# Designing an antibody Fv against MiaA

The target is the tRNA (adenosine(37)-N6)-dimethylallyltransferase MiaA of Gammaproteobacteria.

Target sequence: PKAIFLMGPTASGKTALAIELRKILPVELISVDSARIYKGMDIGTAKPNAEELLAAPHRLLDIRDPSQAYSAADFRRDALAEMADITAAGRIPLLVGGTMLYFKALLEGLSPLP

Starting Fv, numbered sequentially along each chain: VH: QVQLKESGPGLVAPSQSLSITCTVSGFSLTSYEVNWVRQPPGKGLEWLGMILSDGLTFYNSALKSRLSISKDNSKSQVFLKMNSLHTDDTARYYCARSYSNTMAYWGQGTTLTVSS VL: DIQMTQSPASLSASVGETVTITCRASGNIGDDLAWYQQKQGKSPQLLVYYASNLADGVPSRFSGSGSGTQYSLKINSLQPEDFGSYYCQHHDDVPMTFGGGTKLEIK

Every structure and every effect on binding described here is computed, not measured.

## Step 1

What does light Asp31Thr do in CDR-L1?

It ranks higher and becomes the working design. Both residues rest against target Gly44, while heavy Glu33 loses its hydrogen bond to the backbone of target Ala72. A neutral side chain may be easier to bury here, but the contacts do not explain the gain.

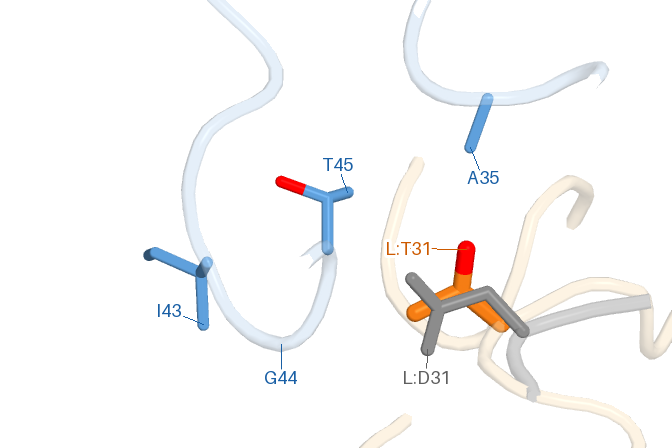
Light Asp31Thr, with the old side chain gray, the new one orange, and target Ala35, Ile43, Gly44 and Thr45 blue. Here and below, any dashes link polar atoms that lie close in one sampled model; only those that persist from model to model count as bonds in the text.

## Step 2

How do light Tyr49His and light Asp93Glu fare together?

The pair brings a predicted loss and is dropped. Framework position 49 makes no lasting target contact with either residue. In CDR-L3, Glu93 still meets target Met100 but lacks aspartate's salt bridge to target Lys104. That missing bridge is a plausible cause, though neither swap is tested alone.

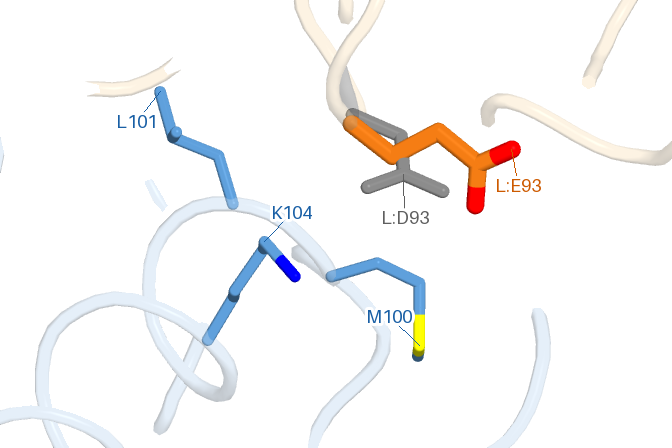
Light Asp93Glu with target Met100, Leu101 and Lys104.

## Step 3

What follows from lengthening a CDR-H3 amide with heavy Asn101Gln?

Predicted affinity falls, so asparagine stays. Glutamine keeps the hydrogen bond to target Tyr102 and adds packing against that residue and target Leu101. However, heavy Tyr99 loses its bond to the backbone of target Ser67, and heavy Leu56 leaves target Arg76. The extra length may displace neighboring contacts.

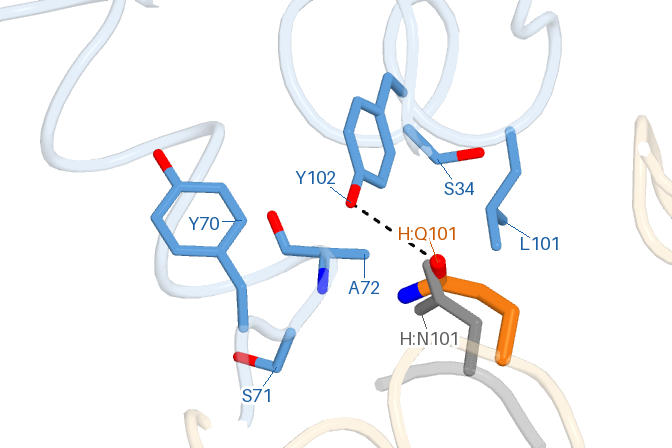
Heavy Asn101Gln among target Ser71, Ala72, Leu101 and Tyr102.

## Step 4

What happens when light Asp92Asn removes a charge from CDR-L3?

The swap is predicted to boost binding and joins the working design. The main chain still hydrogen-bonds to the backbone of target Met100 and Leu101, and asparagine adds a bond to the backbone of target Gly98. Its amide can donate a hydrogen bond where a carboxylate cannot, which probably explains the gain.

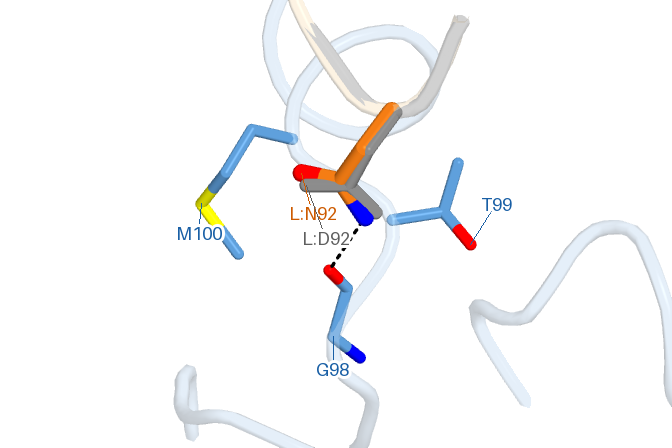
Light Asp92Asn beside target Gly98, Thr99 and Met100.

## Step 5

How does the design respond to heavy Leu56Lys with light Asp32Thr?

It ranks lower, and both swaps are discarded. In CDR-H2, lysine adds a salt bridge to target Glu108, which leucine only lay against. In CDR-L1, threonine merely grazes target Ser34, losing aspartate's hydrogen bond, although light Tyr50 now bonds to that serine. The new bridge does not secure a gain, and either swap could be responsible.

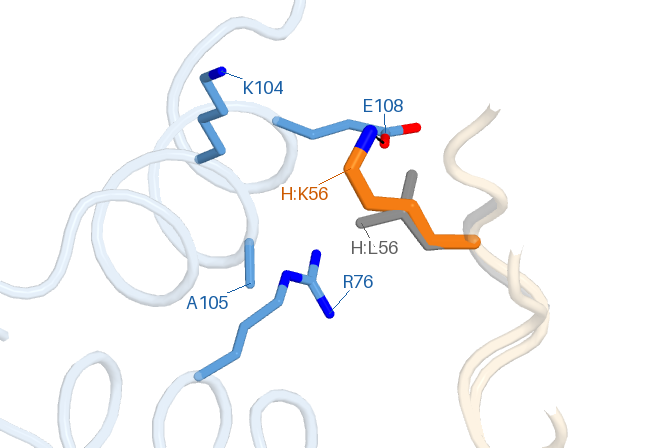
Heavy Leu56Lys near target Arg76, Lys104, Ala105 and Glu108.

## Step 6

What comes of combining heavy Glu33Ile and heavy Tyr99Ile?

The result is a large predicted loss, and neither is kept. Position 33 in CDR-H1 only brushes target Ser71 and Ala72, before and after. In CDR-H3, Ile99 still contacts target Ala69, but the hydrogen bond to the backbone of target Ser67 disappears. Heavy Phe58 also loses touch with target Leu101. These losses may matter, but the two swaps' effects cannot be separated.

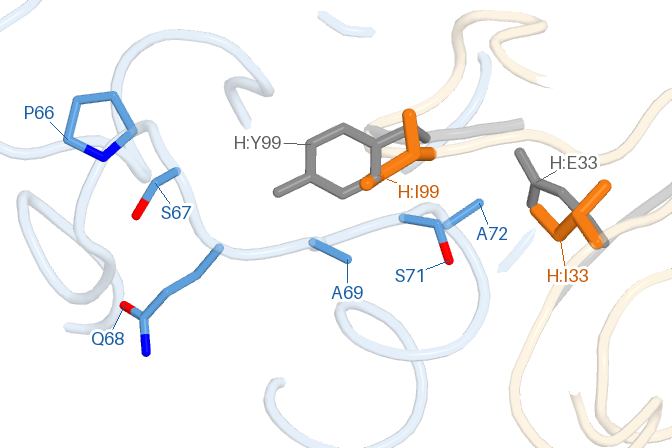
Heavy Tyr99Ile and Glu33Ile with target Ser67, Ala69, Ser71 and Ala72.

## Step 7

What is the effect of an aromatic ring in CDR-L3, through light Asn92Tyr?

Predicted affinity falls sharply, so Asn92 remains. Tyrosine preserves the hydrogen bonds to the target backbone and adds packing along target Gly98, Thr99 and Met100. Meanwhile heavy Phe58 shifts from target Leu101 toward target Glu108. The ring may be too bulky here, altering how the Fv sits.

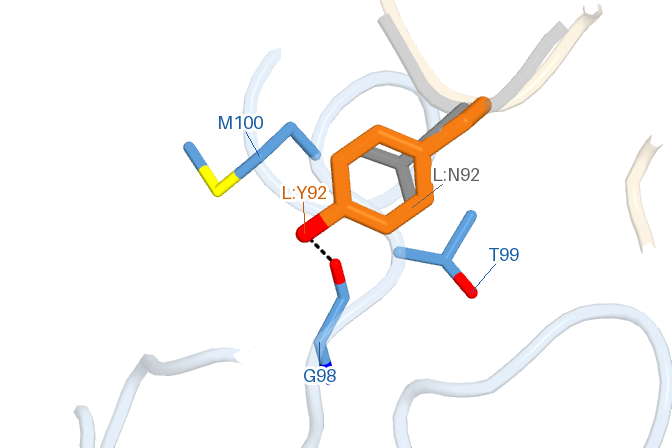
Light Asn92Tyr alongside target Gly98, Thr99 and Met100.

## Step 8

Where does light Tyr50Thr, in CDR-L2, leave the design?

It ranks lower, and tyrosine is retained. The ring covers target Ser34, Ala35, Tyr38 and Met41, whereas threonine reaches only Met41. This broad patch appears to need a large side chain.

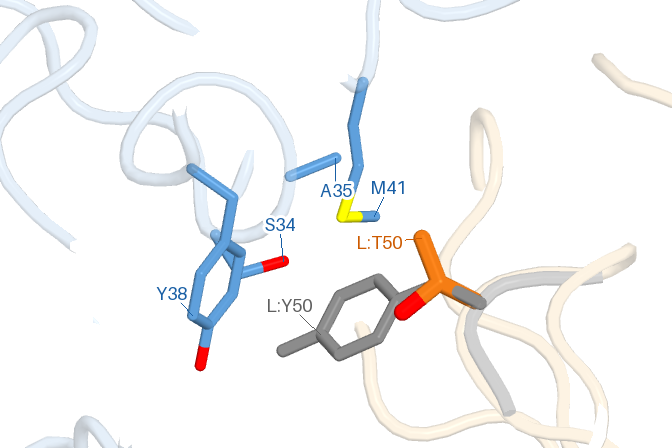
Light Tyr50Thr facing target Ser34, Ala35, Tyr38 and Met41.

## Step 9

What do heavy Asn101His and light Thr31Ser do as a pair?

They are predicted to diminish binding and are set aside. Histidine keeps the bond to target Tyr102 and also presses against target Ser71, Ala72, Leu101 and Tyr102. Serine, lacking threonine's methyl group, scarcely reaches target Gly44. Crowding at heavy 101 would echo the glutamine result, but looser contact at light 31 could also contribute.

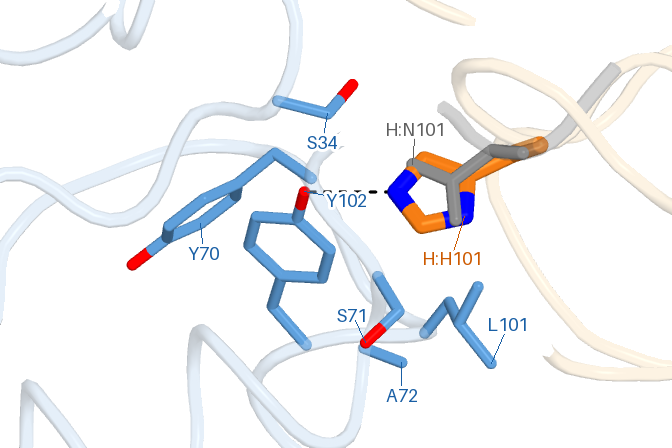
Heavy Asn101His among target Ser71, Ala72, Leu101 and Tyr102.

## Step 10

How does a differently branched side chain fare in heavy Leu56Ile?

The ranking is about the same, so leucine stays. Isoleucine keeps the contact with target Glu108 and also reaches target Arg76. These similar hydrocarbon side chains seem interchangeable here.

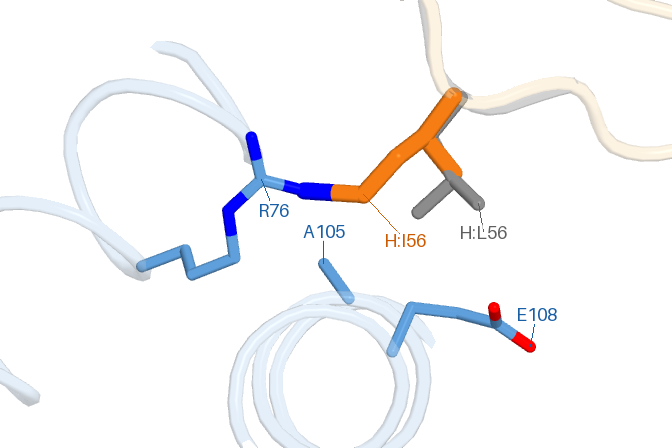
Heavy Leu56Ile with target Arg76, Ala105 and Glu108.

## Step 11

What about heavy Leu56Tyr at the same position?

Predicted affinity holds roughly steady, and the swap is not adopted. Tyrosine lies against target Glu108, as leucine does, and adds a hydrogen bond to it. Water may compete for that bond, leaving little net benefit.

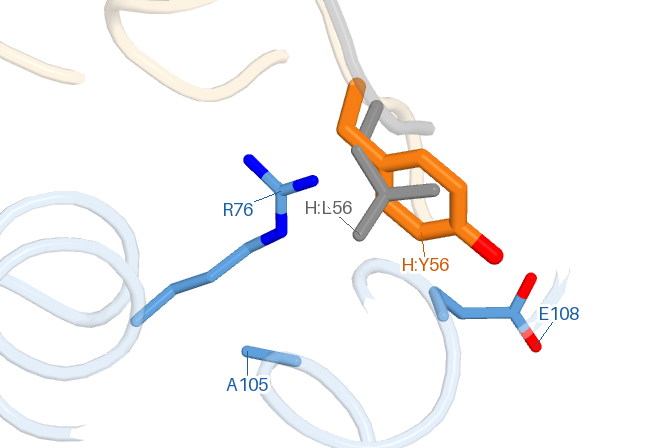
Heavy Leu56Tyr with target Arg76, Ala105 and Glu108.

## Step 12

What does heavy Ser100Tyr change in CDR-H3?

It makes little difference to predicted binding, and the working design stands. Serine hydrogen-bonds to target Tyr38 and the backbone of target Tyr70. Tyrosine gives up those bonds, bonds to the backbone of target Pro66, and nestles against target Tyr38, Met41 and Pro66. The gains and losses seem to cancel.

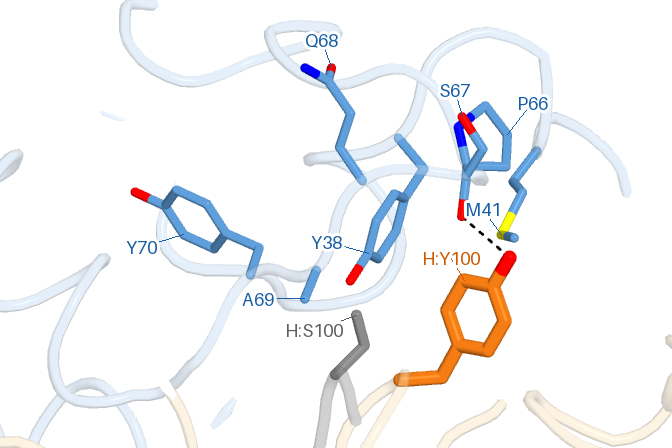
Heavy Ser100Tyr near target Tyr38, Met41, Pro66 and Tyr70.

## Step 13

How do heavy Ser100His and light Asp32Glu work out together?

Predicted affinity rises, and both enter the working design. Like tyrosine, histidine trades the bond to target Tyr70 for packing and a backbone bond at target Pro66, but it keeps the bond to target Tyr38. Glutamate retains the bond to target Ser34 and reaches far enough to bond with target Thr99, despite approaching the negative charge of target Asp33. Light Tyr50 also gains a bond to target Ser34. The richer polar network may explain the gain, which belongs to the pair.

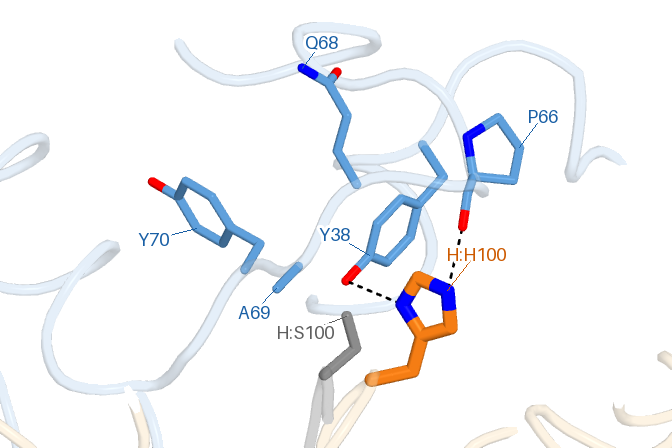
Heavy Ser100His near target Tyr38, Pro66 and Tyr70.

## Step 14

What does a positive charge in CDR-L1 do, through light Asn28Arg?

The design ranks about level, so asparagine is kept. Both residues simply lean on target Pro9, and the new charge finds no partner on the target.

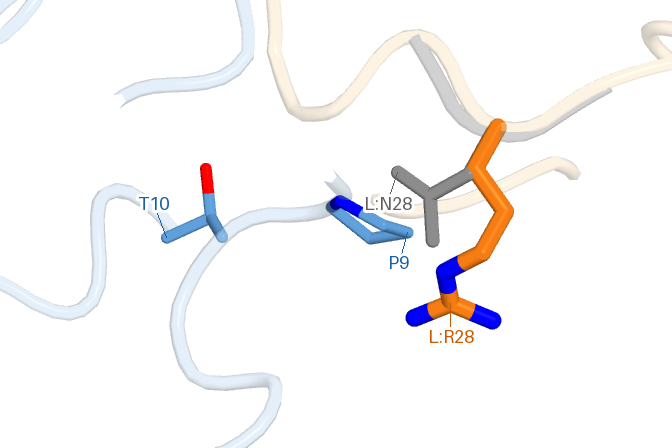
Light Asn28Arg beside target Pro9 and Thr10.

## Step 15

How does heavy Tyr99Arg affect the design?

Predicted binding is essentially unchanged, and tyrosine stays. Arginine preserves the bond to the backbone of target Ser67 but loses contact with target Ala69, while heavy His100 loses its bond to target Tyr38. Together with the isoleucine pair, this suggests that the Ser67 bond matters more than the ring.

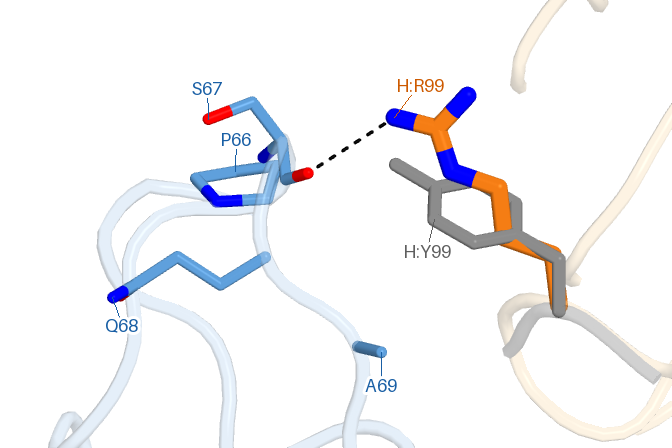
Heavy Tyr99Arg along target Pro66, Ser67, Gln68 and Ala69.

## The resulting design

The best design carries light Asp31Thr, Asp32Glu and Asp92Asn, plus heavy Ser100His. It ranks far higher than the start, and its interface is predicted with confidence.

Final sequence: VH: QVQLKESGPGLVAPSQSLSITCTVSGFSLTSYEVNWVRQPPGKGLEWLGMILSDGLTFYNSALKSRLSISKDNSKSQVFLKMNSLHTDDTARYYCARSYHNTMAYWGQGTTLTVSS VL: DIQMTQSPASLSASVGETVTITCRASGNIGTELAWYQQKQGKSPQLLVYYASNLADGVPSRFSGSGSGTQYSLKINSLQPEDFGSYYCQHHNDVPMTFGGGTKLEIK

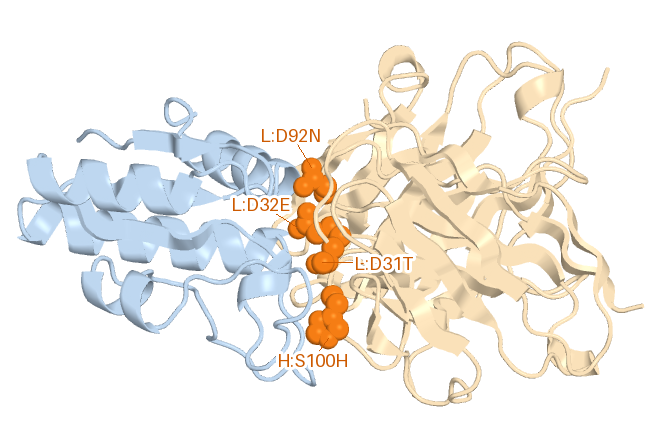
The whole final complex, with the target pale blue, the binder pale orange, and side chains that differ from the start as orange spheres.

## What this target wants

On the light chain, the predictions favor a compact amide at 92, bonding to the backbone of target Gly98, and a broad aromatic at 50, covering target Ser34, Ala35, Tyr38 and Met41. Threonine is preferred to aspartate at 31. Aspartate at 93 appears worth keeping for its salt bridge to target Lys104.

On the heavy chain, they favor a small amide at 101 for target Tyr102 and, tentatively, a long hydrogen-bond donor at 99 for target Ser67. Heavy His100, bonding to target Tyr38 and Pro66, and light Glu32, bonding to target Ser34 and Thr99, are favored as a pair. Heavy Asp54 forms a salt bridge with target Arg76, and heavy Phe58 and light Met96 cover target Leu101, though none of these is varied.

Heavy 56 and light 28 tolerate some change without a predicted gain. The predictions argue against bulk at light 92 or heavy 101, shrinking light 50, and assuming that added contacts mean tighter binding.